Client: An isoleucine on one helix of the ribosome maturation factor RimP is surrounded by side chains from my 66-residue minibinder. How does the rest of the interface fit around it?

The target, RimP: MSTDYKQKIEELLQPLLENDKFFVVDIKVSMSRINSKVTVLLDSDEGIMIDQCSEISRKLGKDLDEIMPDKYTLEVSSPGIDFPLKSERMYLKNVGRTLKVVLNDGKEMKGKLEGLANREITIIEDKKRTGKAKNEPVEPVIISLDNIKEAQVVISFK

The starting binder: EEEEEEEEEEEEEKTPEEIEEEARKKYPYITKTFRWRYKGGKREYIIRFTVIDKNGNRKTLVYRLR

Structure prediction before any mutation:
């Protein structure tokens, strides 16, 4: 049978996503003789609520009981606000927020995410401008997802 | 990013929705982490909210459901 618990869990989880209402952000499986652990990060375009996490974990846990050792831990969670953006849906959910983007060449930039289309994001960069430049339009930067090493939301306190 | 457990009170019989609503009233930023465990044929349910207060301090609120 399958030797990949992650793939099996993905299959069990798929019908619980309610026609793509929810999407998988990450699945991590740790199998051990003593304490096996399954961690599932889920989200939705409106944001997953705690009672939705609870219902999904109940249903998934019922299926996992058939394939997991008697002693295991299941965690079903929303991602943290600054969890790396790994899919187009995650970027789209965060339009309007400030991102920190690390490019494949190691360069970093920070700016407001204006949109995503054709696998490219549009960022209005956070640059300090002085004097006359304050009145000029900020030029958008277009970045291919293929050129992004890592991106995440920056939490603003002001 | 470090988690802090600030509250370990377990007395309330509130629904997960009620707990979430109260947290949203107290904190300008909230990220939700629901943690559910299955342990030895008995399930234990733990809700963890990671919240960020007005000063940028991260806190973890922990609730054990019965």
């Amino acid at each position: 049978m399958s030797t990949d618990y992650k793939q099996k869990i993905e299959e069990l989880l798929q019908p619980l996503l309610e026609n793509d209402k929810f999407f998988v952000v990450d699945i991590k499986v740790s199998m051990s003789r003593i304490n096996s652990k399954v961690t599932v990060l889920l989200d939705s375009d409106e944001g997953i609520m705690i009672d939705q996490c609870s219902e999904i974990s109940r249903k998934l846990g019922k299926d996992l009981d058939e394939i997991m050792p008697d002693k295991y831990t299941l965690e079903v969670s929303s991602p943290g606000i600054d969890f790396p953006l790994k899919s187009e849906r995650m970027y789209l959910k965060n339009v309007g927020r400030t991102l920190k983007v690390v490019l494949n060449d190691g360069k970093e930039m920070k700016g407001k995410l204006e949109g995503l289309a054709n696998r490219e994001i549009t960022i209005i960069e956070d640059k300090k401008r002085t004097g006359k430049a304050k009145n000029e339009p900020v030029e958008p930067v277009i970045i291919s997802l293929d050129n992004i090493k890592e991106a995440q939301v920056v939490i603003s306190f002001k | 990013e470090e988690e802090e457990e600030e509250e370990e009170e377990e007395e309330e019989e509130k629904t997960p929705e009620e707990i979430e609503e109260e947290a949203r009233k107290k904190y300008p930023y909230i990220t939700k982490t629901f943690r559910w465990r299955y342990k030895g044929g008995k399930r234990e349910y733990i809700i963890r909210f990671t919240v960020i207060d007005k000063n940028g301090n991260r806190k973890t609120l922990v609730y054990r459901l019965r």

Consultant: All structures and binding effects here are computed, not measured. That residue is target Ile50, touched by binder Pro16, Glu20 and Ile47. Beside it, the binder's first strand runs along the target strand spanning Lys71 to Ser77. Each variant is made from the current lead and compared with it, beginning with your starting design.

Client: Binder Phe34, in the first strand, rests against target Cys53 and Ser54. Does F34L make this a better binder?

Consultant: No, it's predicted to be no different. Leucine keeps Ser54 and pairs with the backbone of target Val76, but loses Cys53. The smaller hydrophobic side chain seems adequate.

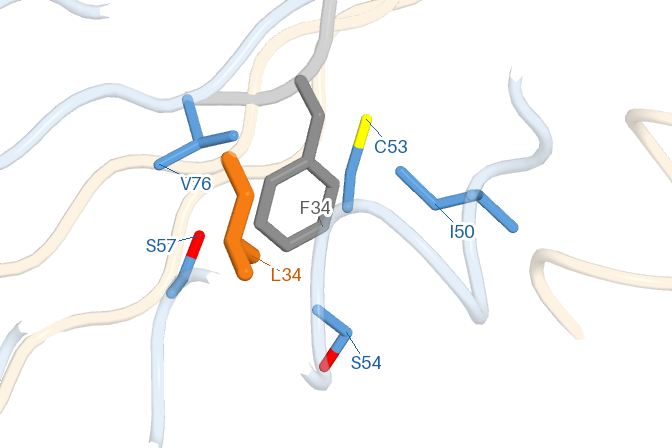
F34L is shown near target Cys53, Ser54 and Val76, with the old side chain gray, the new one orange and target residues blue. These views use one predicted model apiece and draw its polar contacts as dashes; the discussion ignores those that don't recur across predictions.

Client: Binder Lys32, on the same strand, hydrogen-bonds to target Ile48 and Ser78. Does K32R render the binder less effective?

Consultant: No; equally effective in the model. Arginine lies against target Met49 and Ile50 and bonds through its backbone to Ser77 and Ser78, perhaps compensating for the lost Ile48 bond.

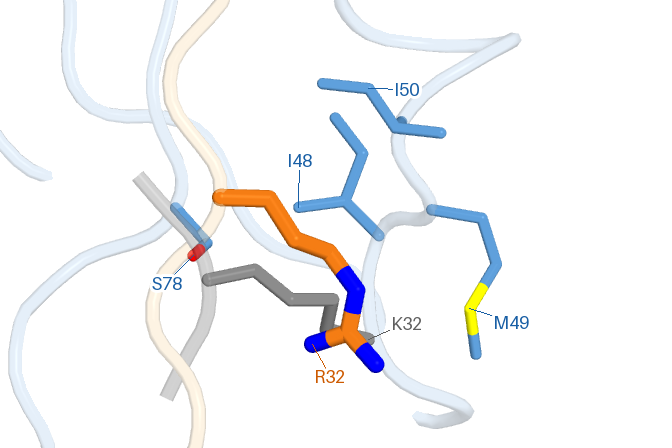
K32R is shown with target Ile48, Met49, Ile50 and Ser78.

Client: Binder Tyr29 touches target Ile155 and Phe157 and bonds to the Ser156 backbone, while second-strand Arg43 forms a salt bridge with target Asp65. Is Y29E/R43F harmful or helpful?

Consultant: Harmful, the prediction suggests. No reliable bound arrangement emerges, so the new contacts are unknown. Putting a charge beside hydrophobic residues could be costly, as could removing the salt bridge.

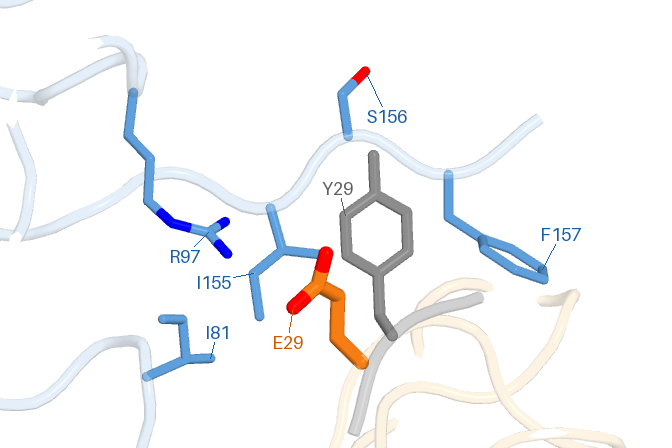
Y29E is shown with target Ile155, Ser156 and Phe157.

Client: Binder Arg35, in the first strand, pairs with target Glu75 but sits near the positive target Lys37. Does the R35E variant still hold on as well?

Consultant: Yes, just as well, as modelled. Glutamate touches target Thr73 instead. Relief from repulsion may balance the missing salt bridge.

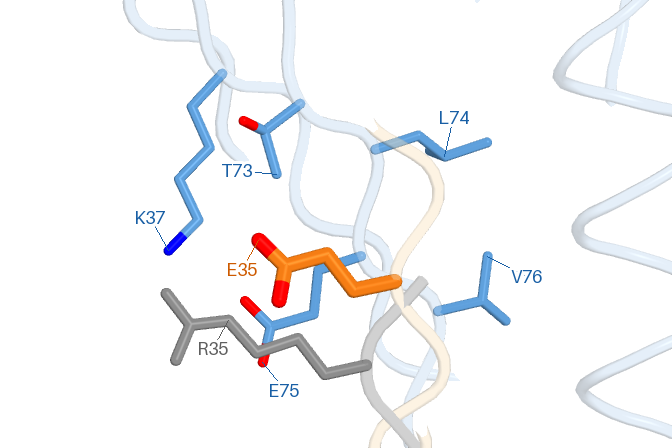
R35E is shown with target Lys37, Thr73 and Glu75.

Client: Next door, binder Trp36 lies against target Ser57, Gly61 and Leu74. Does replacing it along with Arg35, as R35Y/W36S, make a better binder?

Consultant: No, predicted binding is about the same. Tyrosine rests on target Thr73 and Glu75, while serine keeps only the backbone bond to Leu74. The large ring may be dispensable, unless tyrosine masks its loss.

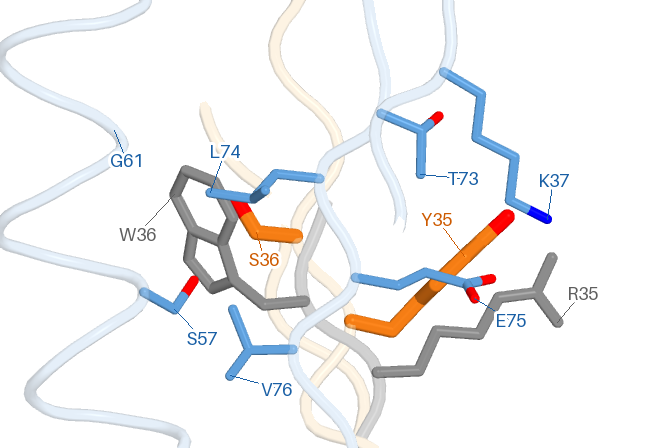
R35Y/W36S is shown with target Ser57, Gly61, Thr73, Leu74 and Glu75.

Client: Does K32L, removing the binder amine that can bond to target Ile48, render it less effective?

Consultant: No; it's expected to be equally effective. Leucine meets target Met49 and Ile50 much as arginine does, so a positive charge seems unnecessary here.

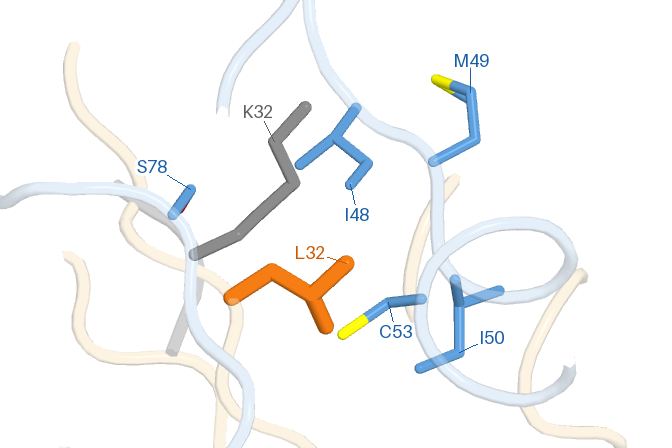
K32L is shown with target Ile48, Met49, Ile50 and Ser78.

Client: Binder Arg35 has its salt bridge to target Glu75, and third-strand Arg58 has another to target Asp82. Is R35K/R58L harmful or helpful?

Consultant: Harmful, by the calculation, and the binder can't be placed with confidence. Lysine keeps the charge at a position that tolerates even glutamate, so I suspect the loss of binder Arg58, though that mutation isn't isolated.

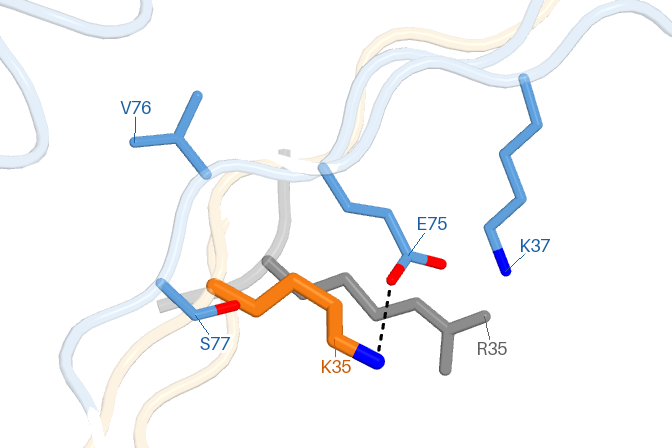
R35K is shown with target Lys37, Glu75 and Ser77.

Client: F34Y/R58F alters the binder's ring beside target Cys53 and Ser54, and its partner for target Asp82. Does this variant hold on as well?

Consultant: No, it's predicted to hold on far less well. There is no trustworthy complex to inspect. Phenylalanine cannot form the salt bridge, and tyrosine's hydroxyl may fit poorly against the target helix; either or both could be responsible.

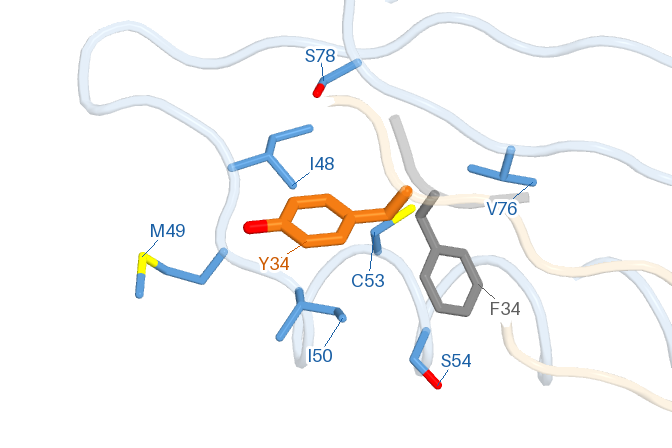
F34Y is shown with target Ile50, Cys53, Ser54 and Val76.

Client: Binder Gly56, in the third strand, only grazes target Phe157. Does G56A make a better binder?

Consultant: No, it's no different in the prediction. The added methyl group does settle against Phe157, but is probably too small a contact to matter.

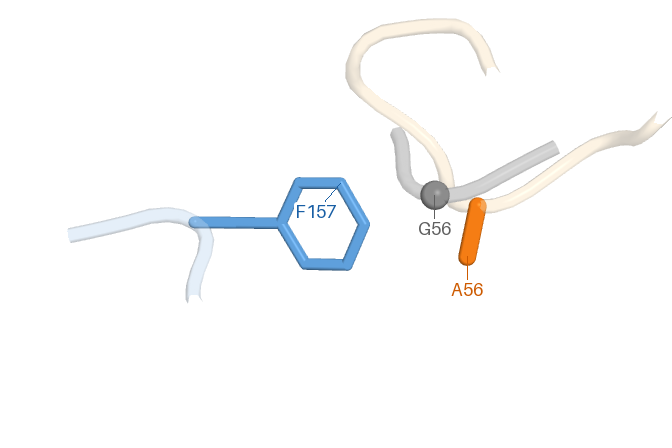
G56A is shown with target Phe157.

Client: Binder Lys39, in the first strand, has no lasting contact with RimP. Does K39W make binding less effective?

Consultant: No; equally effective, as computed. Tryptophan reaches target Asn35 and Lys71, while binder Tyr29 loses its bond to target Ser156. Those changes may cancel.

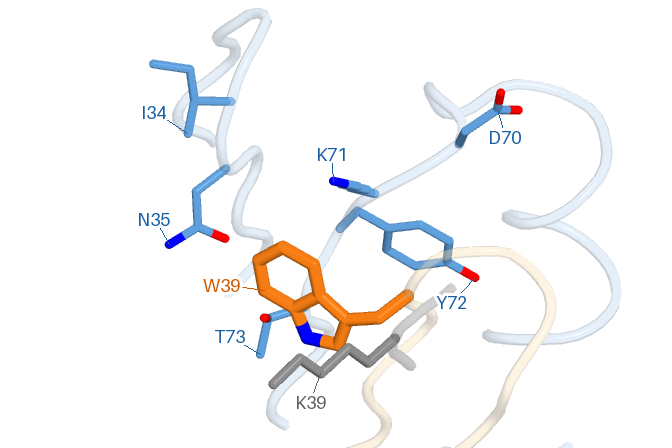
K39W is shown with target Asn35 and Lys71.

Client: Binder Glu1 sits in a loop at the chain's tip, without a regular target partner. Is E1N harmful or helpful?

Consultant: Neither, going by the model. Asparagine finds no partner either, which probably explains why the charge isn't missed.

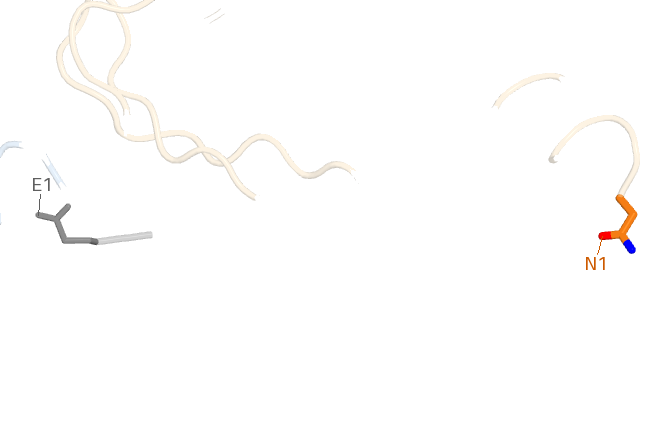
E1N is shown with the old binder laid onto the new pose and no target residue close enough to draw.

Client: With serine replacing that unengaged glutamate, does the E1S variant still hold on as well?

Consultant: Yes, just as well, according to the prediction. The smaller polar side chain also stays out of the interface.

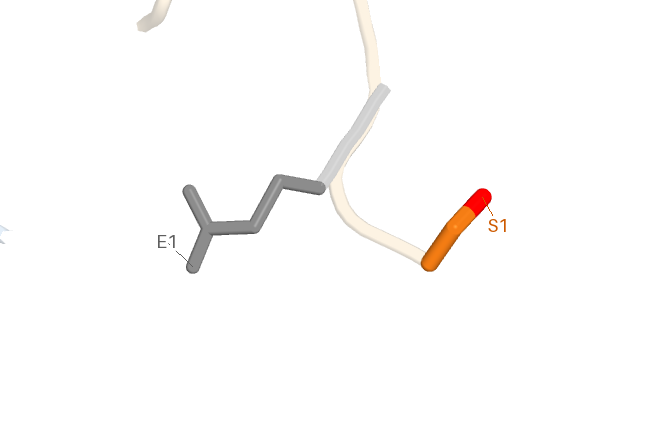
E1S is shown with the old binder superimposed on the new pose and no target residue within drawing range.

Client: Back at binder Lys32, with its bonds to target Ile48 and Ser78, does K32F make a better binder?

Consultant: No, computed binding is about the same. The ring nestles among target Ile48, Met49, Ile50, Cys53 and Ser78, and backbone bonding to Ser78 remains. The contacts don't explain why such broad packing brings no gain.

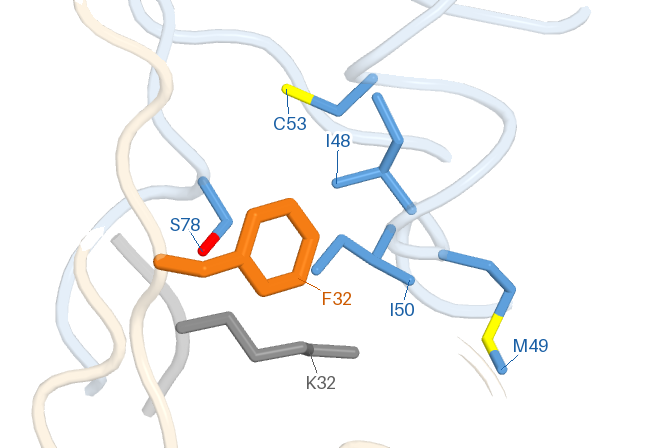
K32F is shown with target Ile48, Met49, Ile50, Cys53 and Ser78.

Client: Does E1L, making the binder's free tip hydrophobic, render it less effective?

Consultant: No; it's modelled as equally effective. Leucine makes no persistent contact, so this position seems indifferent to chemistry. The starting design remains the current lead.

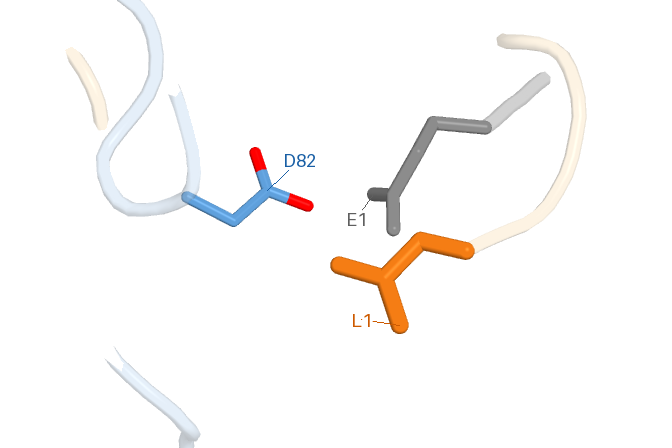
E1L is shown with target Asp82.

Client: K32P/Y38K replaces binder Lys32, bonded to target Ile48 and Ser78, and first-strand Tyr38, which leans on target Asp65 and Tyr72. Is it harmful or helpful?

Consultant: Helpful, the prediction says, and it becomes the current lead. Proline sits against target Ile48 and Ile50, with backbone bonds to Ser77 and Ser78. Lysine forms a salt bridge with target Asp65 and pairs with the Tyr72 backbone, although some binder contacts elsewhere drop away. Proline may stiffen one end of the paired strand while lysine secures the other, but neither can be credited alone.

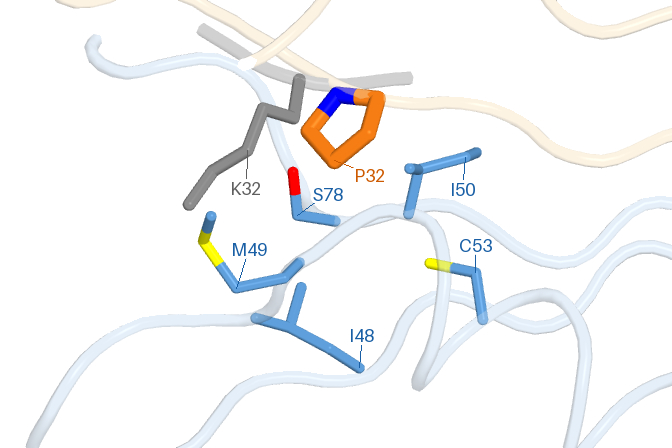
K32P is shown with target Ile48, Ile50 and Ser78.

Client: Binder Glu17, in the helix, touches target Asp51. Does the E17D variant hold on as well as the current lead?

Consultant: Yes, just as well in the model. The shorter aspartate loses that packing and still puts a negative charge near Asp51, so the mismatch presumably persists.

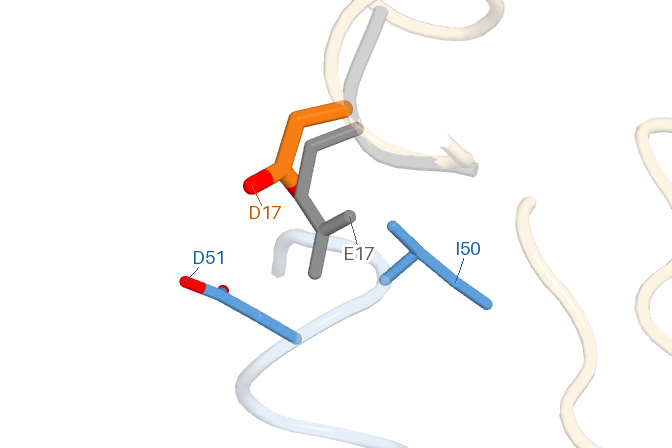
E17D is shown with target Ile50 and Asp51.

Client: Binder Thr33, in the first strand, touches target Glu75 and hydrogen-bonds to Ser77. Does T33M make a better binder?

Consultant: No, it's predicted to be no different. Methionine touches both residues without the hydrogen bond, and binder Arg48 loses its salt bridge to Glu75. Packing by the longer side chain may compensate. Threonine stays.

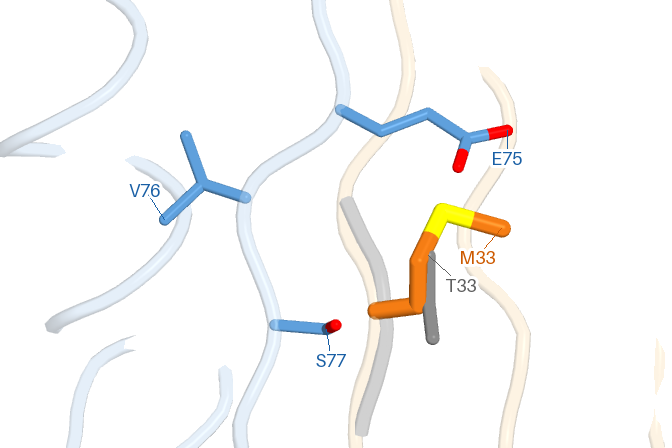
T33M is shown with target Glu75, Val76 and Ser77.

Client: In the current lead, binder Trp36 touches target Gly61 and Leu74 and pairs with the Leu74 backbone. Does W36E render the binder less effective?

Consultant: No, more effective, as computed, so it joins the current lead. Glutamate keeps the Leu74 contacts and adds a hydrogen bond to target Ser57. A polar group long enough to reach that hydroxyl may be what helps, since serine makes no such bond in R35Y/W36S.

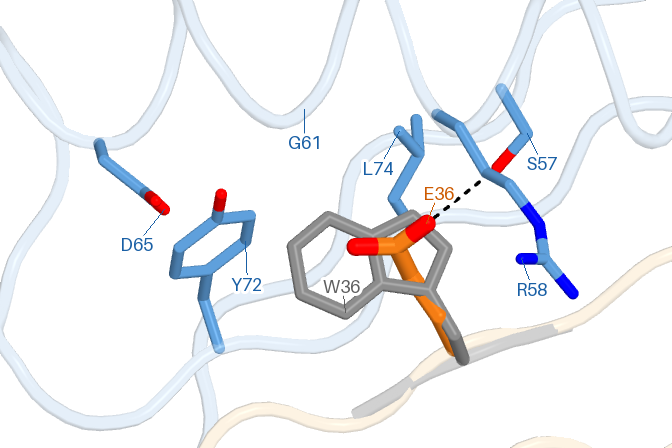
W36E is shown with target Ser57, Gly61 and Leu74.

Client: Binder Arg35 now touches target Thr73 and bridges to Glu75, still close to target Lys37. Does the R35I variant hold on as well?

Consultant: Yes, and it's predicted to hold even better, so it becomes the current lead. Isoleucine rests against Glu75, and binder Pro16 regains target Ile50. Removing repulsion is unlikely to be the whole reason, since glutamate and tyrosine also remove it without a gain, albeit in earlier backgrounds. Isoleucine's branched shape suits strands and may steady the pairing.

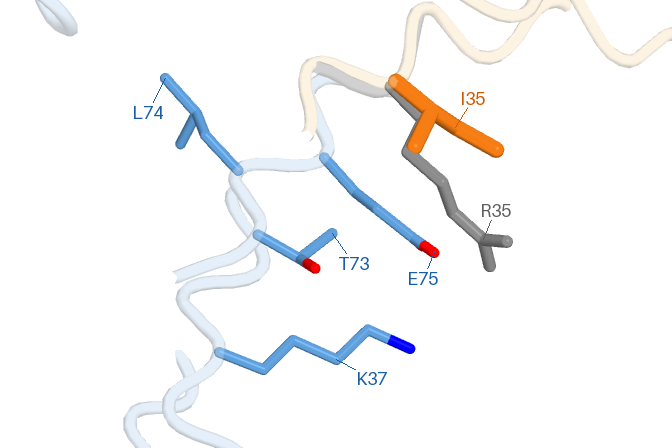
R35I is shown with target Lys37, Thr73 and Glu75.

Client: Which design comes out best overall?

Consultant: The one carrying K32P/R35I/W36E/Y38K. It is predicted to bind far better than the start, with a confidently modelled interface.

Its sequence: EEEEEEEEEEEEEKTPEEIEEEARKKYPYITPTFIERKKGGKREYIIRFTVIDKNGNRKTLVYRLR

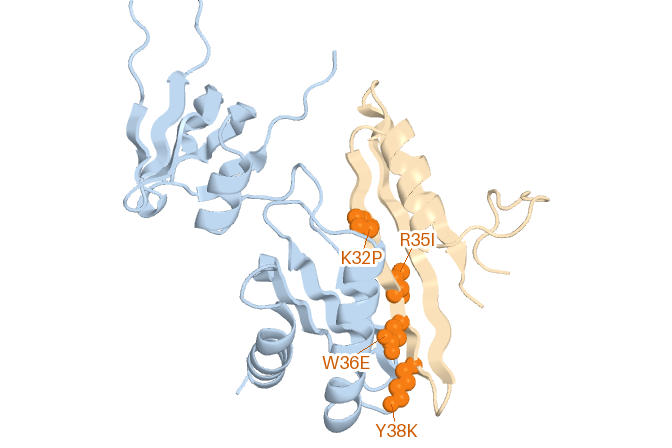
The whole final complex is shown with the target pale blue, the binder pale orange and side chains that differ from the start as orange spheres.

Client: So what does RimP want from a binder?

Consultant: The predictions favor a strand whose positions 32, 34, 36 and 38 pair with the backbones of target Ser78, Val76, Leu74 and Tyr72. Along that binder strand they favor a branched hydrophobic residue at 35, a glutamate at 36 that reaches target Ser57, and proline at 32 together with lysine at 38 facing target Asp65. Position 34 accepts phenylalanine or leucine.

Around the strand, the best model encloses target Ile50 with binder Pro16, Glu20, Pro32, Phe34, Ile47 and Phe49. It also keeps binder Tyr29 against target Ile155, and binder Arg43 and Arg58 opposite target Asp65 and Asp82.

The predictions argue against combining an acid at binder position 29 with the loss of Arg43, and against hydrophobic replacements for binder Arg58, especially alongside tyrosine at 34, though these warnings all come from paired mutations. They show no benefit from changing the binder's first residue or simply adding bulk at 32, 39 or 56.